A site built from a helix and a neighbouring strand, with small and aliphatic side chains set among glutamates and arginines, poses two chemical problems at once: a binder must cover the nonpolar surface while supplying partners for the charges it takes out of water. The site considered here belonged to a DUF3168 domain-containing protein from Roseobacteraceae, and the binder was a 118-residue nanobody. All structures were computed, and every binding verdict was a prediction from a modelled interface, not a measurement.

Target sequence: MEEALTTLVLGHAPLRDLVGGRVHWLRQPRDAEGFPYVNLTLVSDLHAYHMEGPSGLHRTRVQTDTWAETYGTATSVRRALTDHLSGFRGREGAIRFQGIFVGEARDFNDETTGGERQLFRASVDLDISWNEEV

Starting nanobody sequence: QVQLVESGGGLVQPGGSLRLSCVDSRSISSSYIKNWYRQAPGKERELVAALLPSGRTNYADSVKGRFTISRDNAKNTVYLQMRDLKPEDTAVYYCNLLDVRNPDYEPWGQGTQVTVSS

Computed backbone of the complex, before any changes:
């Protein structure tokens, strides 16, 4: 499912204009550079239907985090992401998306930076219903 | 290395049409996004069109409704059909393949020049 979601995200021209190829699972690699970037984190229930379940239907929650040097850039990237993915249905590779639903948006100033060098994080969760097509 | 060869550029009058071609000498993975980029003098390279493995397409707003990306798998060829060309479409056009498993690296070809002027 992760490759298919990454393909959808990187296939969206407005997002590519903002982040280039800077879409990462879990965290940005140490040798990668630049802002803005998007991190994708698998948050889902590991046992929602089991991979071997009779239905083959999966429900997965993915947290998206946009890190940017300005608040406006962080929210612009999140908006491009959610506008593209909200309500998406269709096949990508071996994965059929039954629906992607956008959760509540959350904005963070990183309190641990204390205003020294401040990064902005725009977060939103995706609730993804999907199945494998053989 | 990936060997991508762009062709079909040239000089055209405003309102004219061109079809760009990009030939890949290898089998293309189904996981690759096929892209056309352009770079105008003094500007950064910008994404113009993307074709996903599923057949979905996405376009820059500046070309939407005028440009069409397509492929011919039998010929390992990606096309960019450009219609209603404008002077602001003047640029070097590049094709590439994006591997979503390693999106930080994309090899580039030489490109093909498109010039729109009267």
């Amino acid at each position: 499912m992760e490759e298919a979601l990454t393909t959808l995200v990187l296939g969206h021209a407005p997002l590519r204009d903002l982040v280039g190829g800077r879409v990462h699972w879990l965290r940005q690699p140490r040798d990668a550079e630049g802002f803005p970037y998007v991190n994708l984190t698998l948050v889902s229930d590991l046992h929602a239907y089991h991979m071997e379940g009779p239905s083959g239907l999966h429900r997965t929650r993915v947290q998206t985090d946009t890190w940017a040097e300005t608040y406006g850039t962080a929210t612009s990237v999140r908006r491009a992401l959610t506008d593209h993915l909200s309500g998406f249905r269709g096949r990508e590779g071996a994965i059929r998306f039954q629906g992607i639903f956008v959760g509540e948006a959350r904005d963070f100033n990183d309190e641990t930076t204390g205003g020294e060098r401040q990064l902005f994080r725009a977060s939103v969760d995706l609730d993804i219903s999907w199945n494998e097509e053989v | 290395q990936v060997q991508l060869v762009e062709s079909g550029g040239g000089l055209v009058q405003p309102g004219g049409s061109l079809r760009l071609s990009c030939v890949d000498s290898r089998s293309i993975s189904s996981s690759y996004i096929k892209n056309w980029y352009r770079q105008a003098p003094g500007k950064e390279r910008e994404l113009v069109a993307a074709l996903l493995p599923s057949g979905r397409t996405n376009y820059a707003d500046s070309v939407k409704g005028r440009f069409t990306i397509s492929r011919d798998n039998a010929k390992n060829t990606v096309y960019l059909q450009m219609r209603d060309l404008k002077p602001e479409d003047t640029a070097v056009y590049y094709c590439n393949l994006l591997d979503v498993r390693n999106p930080d690296y994309e090899p580039w070809g030489q490109g093909t020049q498109v010039t729109v002027s009267s």

Residues were numbered sequentially along each chain, without an antibody scheme. In the starting model, the binder's Ile33 (CDR1), Leu52 and Pro53 (CDR2), and Leu98, Val100 and Arg101 (CDR3) lay along the target helix from Glu3 to Gly11. Ser54 and Arg56 of CDR2 engaged target Glu92 on the strand, and Asn58 met target His12 and Ala13. Target Arg16 was held by framework Tyr37 and Leu47 and by Glu106 of CDR3. A script chose the mutations, and each mutant was made from and compared with the incumbent, the best design up to that point.

With L52I and D99S, the binder was predicted to grip the target less well. Binder Leu52 had rested against target Thr7, Leu8, Gly11 and Glu92, whereas Asp99 in CDR3 had no stable contact. Isoleucine branches closer to the backbone and may have altered that fit, but the mutant could not be placed reliably, and the starting design was kept.

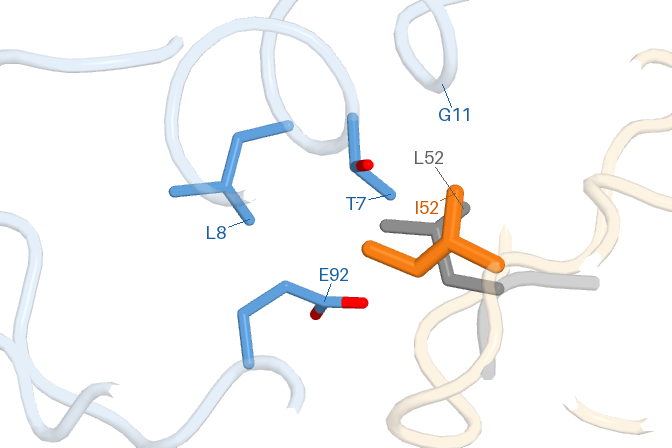
L52I is shown with the old side chain in gray, the new one in orange, and target Thr7, Leu8, Gly11 and Glu92 in blue. Only one of the repeated predictions is pictured each time, with dashes for its possible hydrogen bonds; the text follows the consensus of the predictions, so the two can differ.

When L52I, D99S and D104G were introduced, the predicted verdict for binding was severe impairment. No dependable pose emerged. The only difference from the preceding mutant was at CDR3 Asp104, which had merely grazed target Gly21 and His24. Such light contact hardly explained the further decline, although glycine might have loosened the loop.

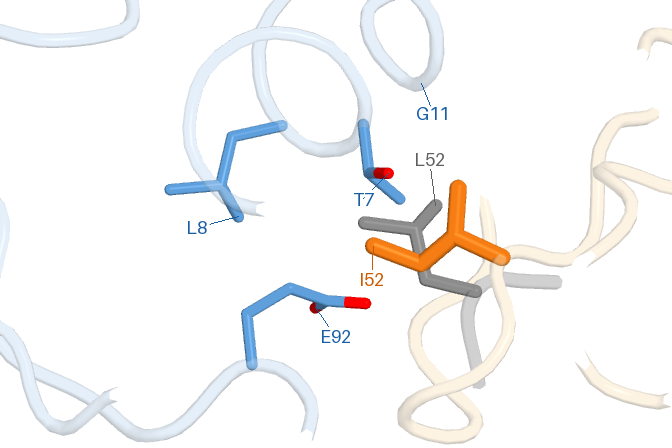
L52I is shown beside target Thr7, Leu8, Gly11 and Glu92.

In predicted binding, the mutant carrying L52I and N102D was greatly impaired. Asn102 in CDR3 had made no lasting contact with the target, and aspartate added a negative charge with little change in shape. The mutant's placement was uncertain, and the contacts did not account for so large a loss.

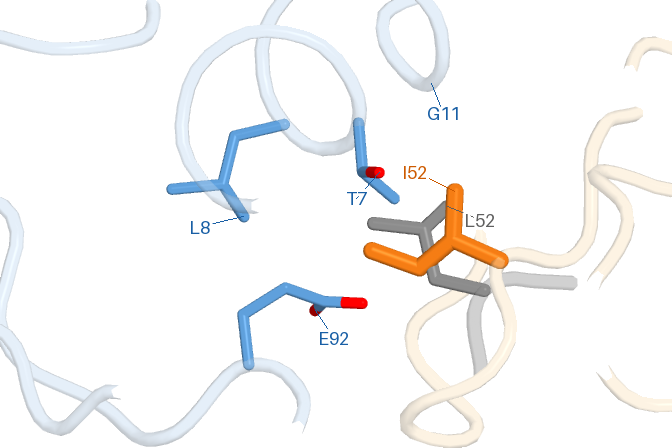
Target Thr7, Leu8, Gly11 and Glu92 are drawn around L52I.

With I33L, S54Y and Y59T, the modelled grip was far weaker. Binder Ile33 had leaned on target Thr7 and Leu10, Ser54 had hydrogen-bonded to target Glu92, and Tyr59 of CDR2 had brushed target Ala13. A tyrosine hydroxyl lies much farther from the backbone than that of serine and might have overshot the glutamate, though no reliable pose was available to check this.

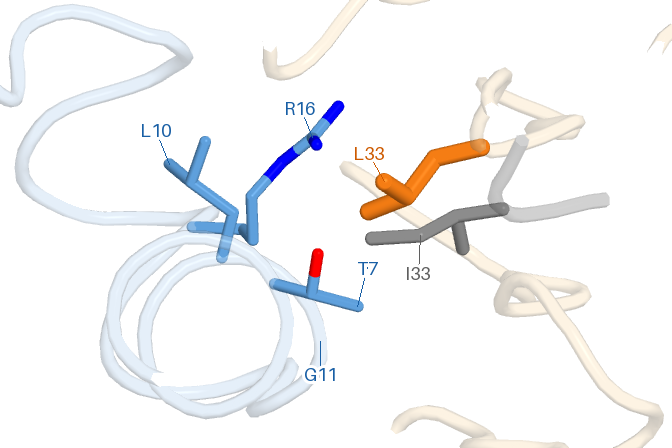
I33L is shown with target Thr7, Leu10, Gly11 and Arg16.

Introducing L52F, S54V and P103K brought a large predicted impairment. Phenylalanine enlarged the side chain between the target's helix and strand, and valine removed the hydroxyl that had bonded to target Glu92. Binder Pro103 had only skimmed target Leu10, Gly21 and Val23 but may have stiffened CDR3. The complex was poorly defined, and these effects could not be separated.

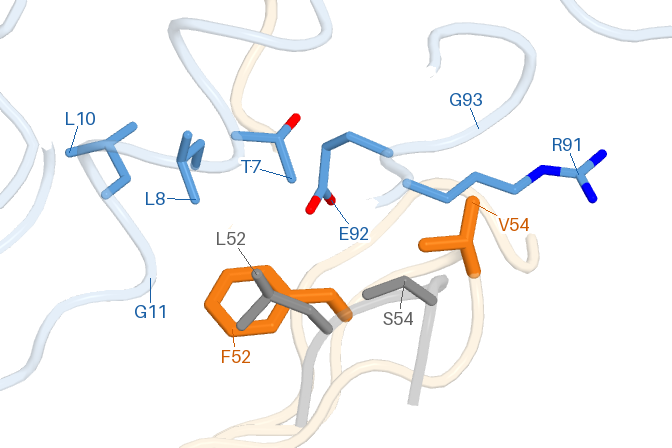
L52F and S54V are shown near target Thr7, Leu8, Gly11 and Glu92.

For the L52D, S54G and L98V mutant, computed binding was much poorer, with no settled pose. Aspartate put a carboxylate where leucine had touched target Leu8 and Glu92, plausibly incurring both desolvation and repulsion. Glycine gave up the serine hydroxyl, and valine shortened the binder side chain that had reached target Leu10.

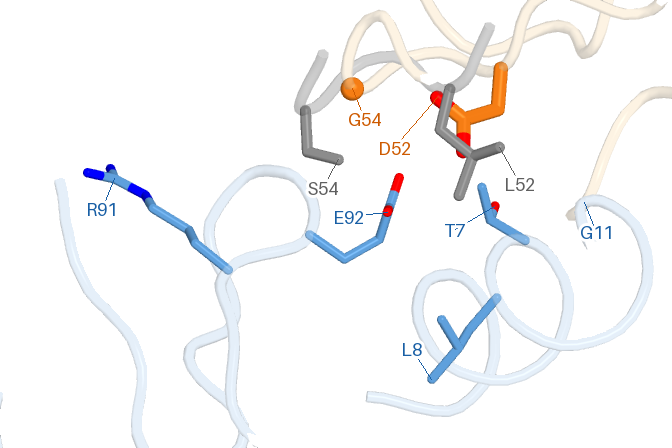
L52D and S54G are shown with target Thr7, Leu8, Gly11, Arg91 and Glu92.

With S54D, R56Q and N58T, the binder was expected to hold the target far less well. Binder Arg56 had lain against target Phe88, hydrogen-bonded to the backbone of Arg91 and formed a salt bridge with Glu92, while binder Asn58 had bonded to the backbone of target Ala13. Removing a positive charge and adding a negative one probably suited the glutamate poorly, although the new arrangement remained uncertain.

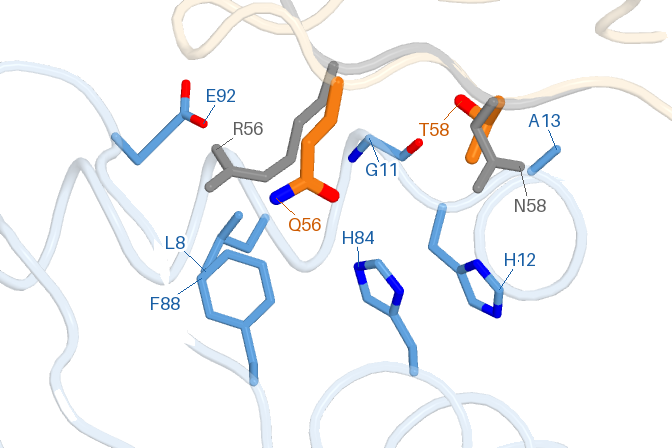
N58T and R56Q, laid onto the earlier design's pose, are shown with target His12, Ala13, Phe88 and Glu92.

When N58S, Y59N and D99S were introduced, the predicted verdict was a large improvement. Binder Ser58 kept the asparagine's packing against target His12 and Ala13 and its hydrogen bond to the Ala13 backbone. Binder Asn59 lightly touched target Pro14 as well as Ala13, and Ser99 remained without a stable partner. A smaller polar residue may have made the same bond more comfortably, but the nearly unchanged contacts left the gain unexplained. All three mutations were carried forward in the new incumbent.

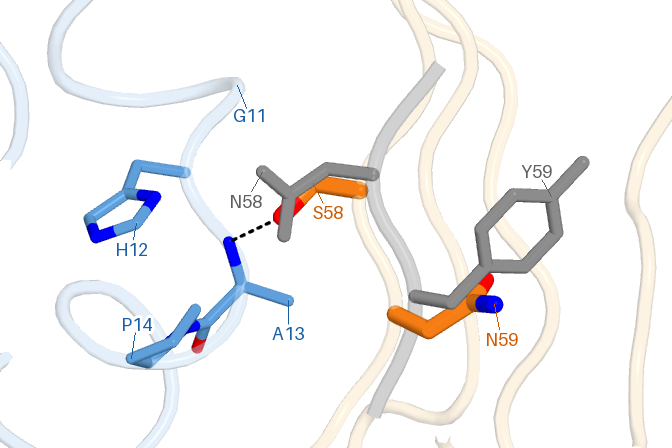
N58S and Y59N are shown beside target Gly11, His12, Ala13 and Pro14.

In modelled binding, the R56W, S58N and R101N mutant was greatly impaired and lacked a trustworthy pose. Tryptophan could in principle have packed against target Phe88, but could not replace the salt bridge to Glu92. Binder position 58 reverted to asparagine, and position 101 lost the long cationic side chain that had lain against target Glu3.

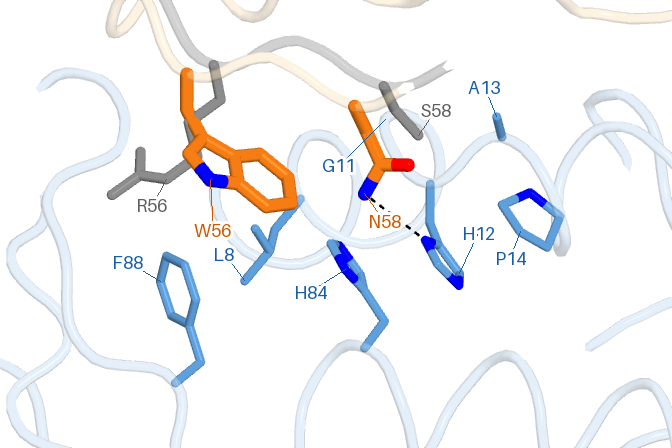
S58N and R56W are shown with target His12, Ala13, His84 and Phe88.

With L52I and N102D, the binder was predicted to grip the target better. Binder Ile52 retained contact with target Thr7, Leu8 and Glu92 but no longer packed against Gly11, and Asp102, like the asparagine before it, had no steady partner. Its neighbour Arg101 now formed a salt bridge with target Glu3, perhaps through an adjustment of CDR3. The same pair had fared much worse in the starting design, so its effect evidently depended on one or more of N58S, Y59N and D99S. This mutant became the incumbent.

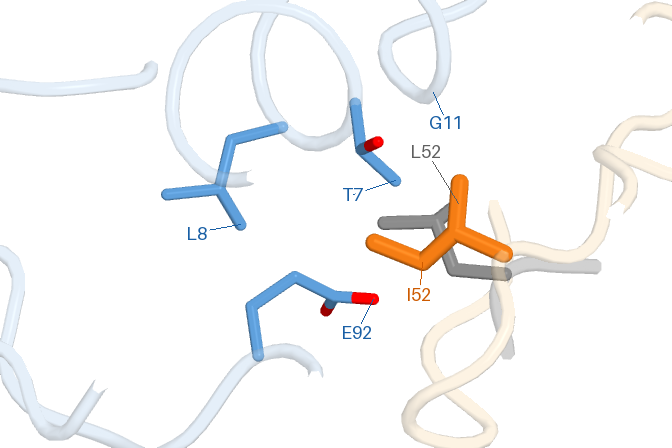
L52I is drawn against target Thr7, Leu8, Gly11 and Glu92.

Introducing S54N, R56L and S58L led to severe predicted impairment and an ill-defined complex. In the incumbent, Ser54 had bonded to target Glu92 through both backbone and side chain, and Arg56 had supplied the countercharge. Leucine at 56 could not pair with that acid, while leucine at 58 put nonpolar bulk where serine had bonded to target Ala13. Both polar anchors of CDR2 were probably disturbed.

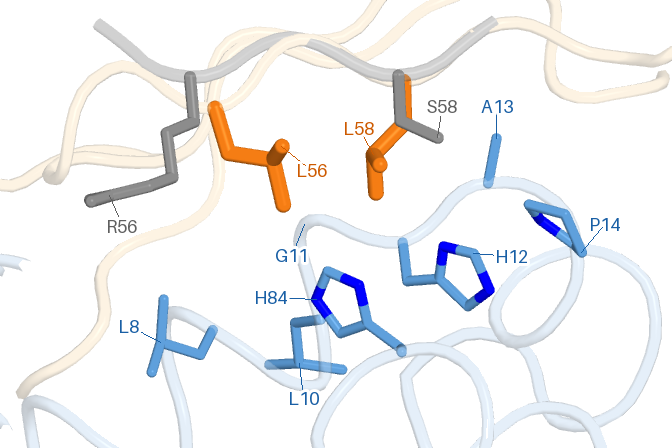
R56L and S58L, laid onto the earlier design's pose, are shown with target Leu8, Gly11, His12, Ala13 and His84.

Computed binding of the P53F and R101S mutant was much weaker. Binder Pro53 had sat against Thr7 on the target helix, whereas Phe53 met target Gly93 instead. Binder Ser101 only grazed target Glu3, having lost the arginine's packing and salt bridge. Both mutations thus gave up contact with the helix, and either could have driven the decline.

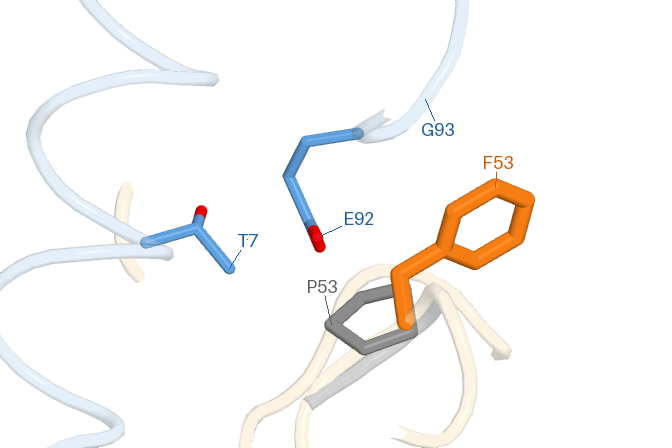
P53F is shown with target Thr7, Glu92 and Gly93.

With I33L, S54N and R101F, the predicted grip was far poorer, and the binder could not be positioned with confidence. Phenylalanine removed the charge that had paired with target Glu3. The other mutations were milder chemically, but leucine reshaped the surface facing target Thr7 and Leu10, and asparagine may have been too long to reproduce serine's bonding to target Glu92.

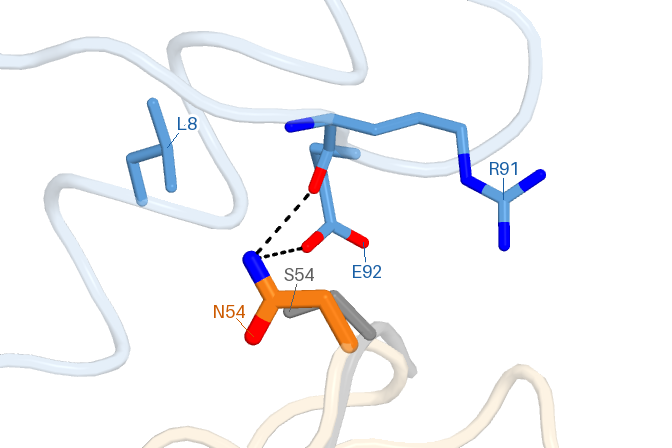
S54N is shown beside target Leu8, Arg91 and Glu92.

When I33K and V100L were introduced, the computed verdict was a large impairment, without a reliable pose. Lysine brought a charge to the position that had covered target Thr7 and Leu10, where burial would probably be costly. Binder Val100 had fitted against target Glu3, Thr6 and Thr7, and the longer leucine may have crowded that stretch of helix.

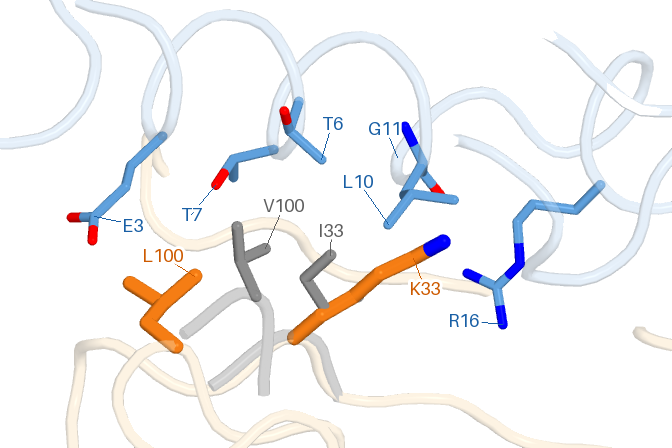
V100L and I33K, laid onto the earlier design's pose, are shown with target Glu3, Thr6, Thr7, Leu10 and Arg16.

In predicted binding, the S58V, V100T and R101D mutant was severely impaired. The binder lost a hydroxyl beside target Ala13, gained one at a formerly nonpolar contact with the helix, and reversed the charge facing target Glu3. Repulsion between the two acids was a plausible contributor, but the structure was too uncertain to confirm it.

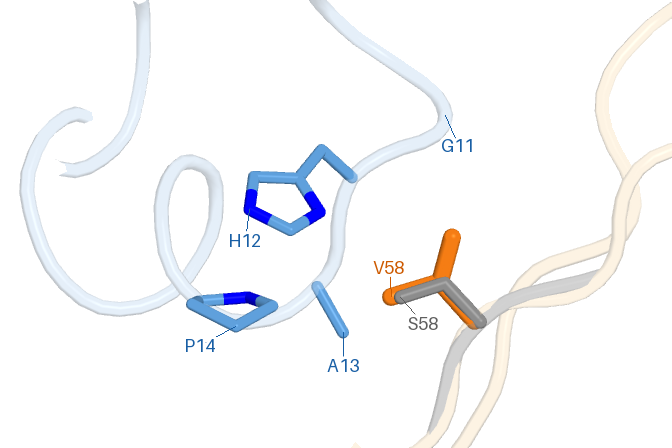
S58V, laid onto the earlier design's pose, is shown with target Gly11, His12, Ala13 and Pro14.

With I33P and V100M, the binder was expected to grip far less well, and no clear binding mode emerged. Both original residues were beta-branched and had pressed on target Thr7. Proline removes a backbone hydrogen-bond donor and might have distorted CDR1, while the long, flexible methionine may have been a poor substitute for compact valine.

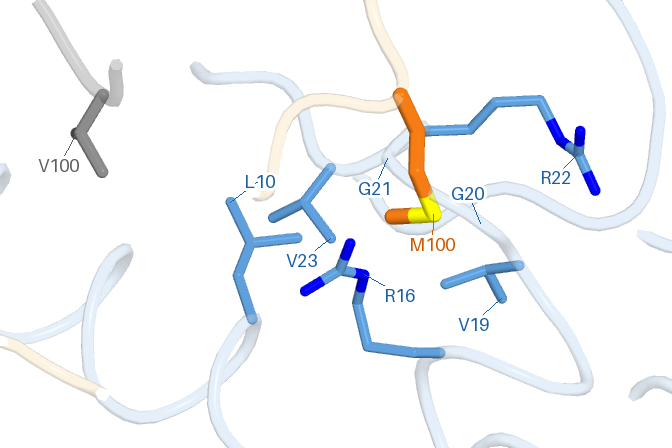
V100M, laid onto the earlier design's pose, is shown with target Leu10, Arg16 and Val19 through Val23.

Introducing P53V, R56Y and R101N gave a large predicted impairment. Binder Tyr56 hydrogen-bonded to target His12 and His84 and packed against the latter, in place of the arginine's contacts with Phe88, Arg91 and Glu92. Binder Val53 left target Thr7 and only brushed Glu92 and Gly93, and binder Asn101 scarcely reached target Glu3. Target Gly11 gained packing from binder Ile52 and a hydrogen bond from binder Ser58 to its backbone, but the new interactions apparently did not compensate for the lost packing and salt bridges.

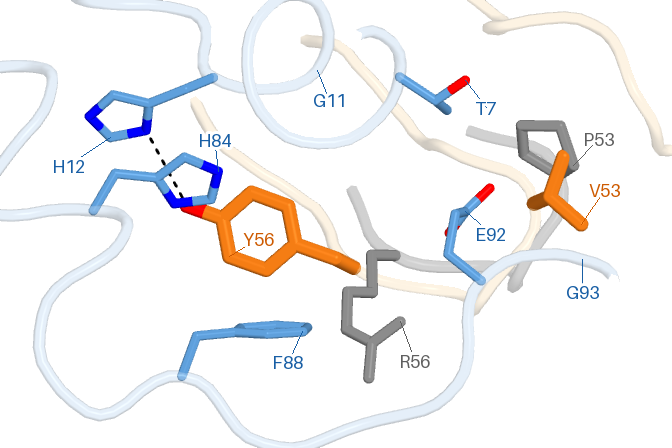
R56Y and P53V are shown with target Thr7, His12, His84, Phe88, Glu92 and Gly93.

Modelled binding of the S31N, I52L and N59Y mutant was impaired. Position 31 in CDR1 had no stable contact as either residue, and binder Tyr59 touched target Ala13 and Pro14 as lightly as asparagine had. Binder Leu52 regained target Gly11 while keeping its other partners, so the contacts offered no explanation for the decline. The incumbent was retained.

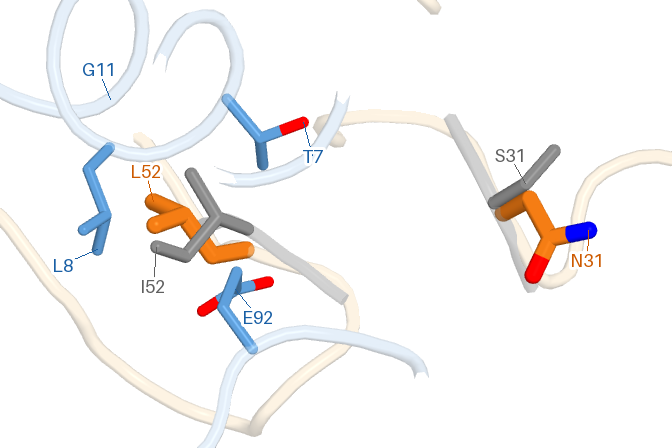
I52L and S31N are shown with target Thr7, Leu8, Gly11 and Glu92.

The best design overall carried L52I, N58S, Y59N, D99S and N102D. Its interface was modelled with confidence, and it was predicted to bind far better than the starting nanobody.

Final sequence: QVQLVESGGGLVQPGGSLRLSCVDSRSISSSYIKNWYRQAPGKERELVAALIPSGRTSNADSVKGRFTISRDNAKNTVYLQMRDLKPEDTAVYYCNLLSVRDPDYEPWGQGTQVTVSS

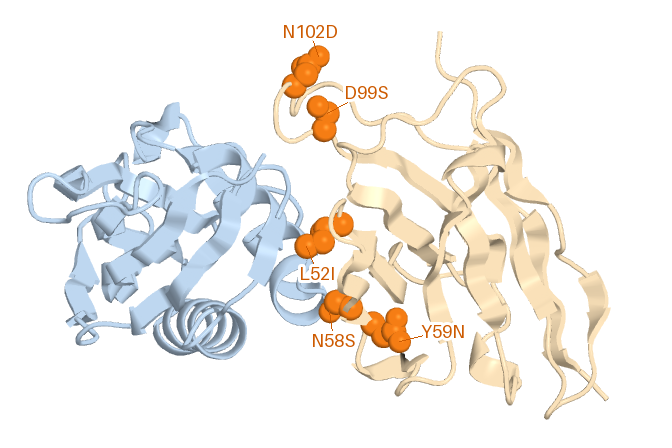
The whole final complex is shown with the target in pale blue, the binder in pale orange and the side chains that differ from the start as orange spheres.

Taken together, the predictions favored compact nonpolar side chains along the target helix: binder Ile33, Ile52, Pro53 and Val100 converged on target Thr7 and between them covered Thr6, Leu8 and Leu10. Around that patch they favored a cation for each acid, with binder Arg56 at target Glu92 and binder Arg101 at target Glu3. Small hydrogen-bonding residues suited binder positions 54 and 58, facing target Glu92 and the Ala13 backbone respectively. Binder Asn35, Tyr37 and Leu47 engaged target Arg16 in the final model but were never varied. Binder Asn59, Ser99 and Asp102 accompanied the gains with little or no direct contact, and the pairing of Ile52 with Asp102 helped only once positions 58, 59 and 99 had changed.

Because mutations always came in groups, these preferences were inferences about individual positions. The predictions disfavored combinations that removed either arginine, replaced Ser54, put charge or extra bulk into the nonpolar patch, or set an acid opposite either target glutamate. They favored keeping those anchors intact while making modest changes in size and shape around them.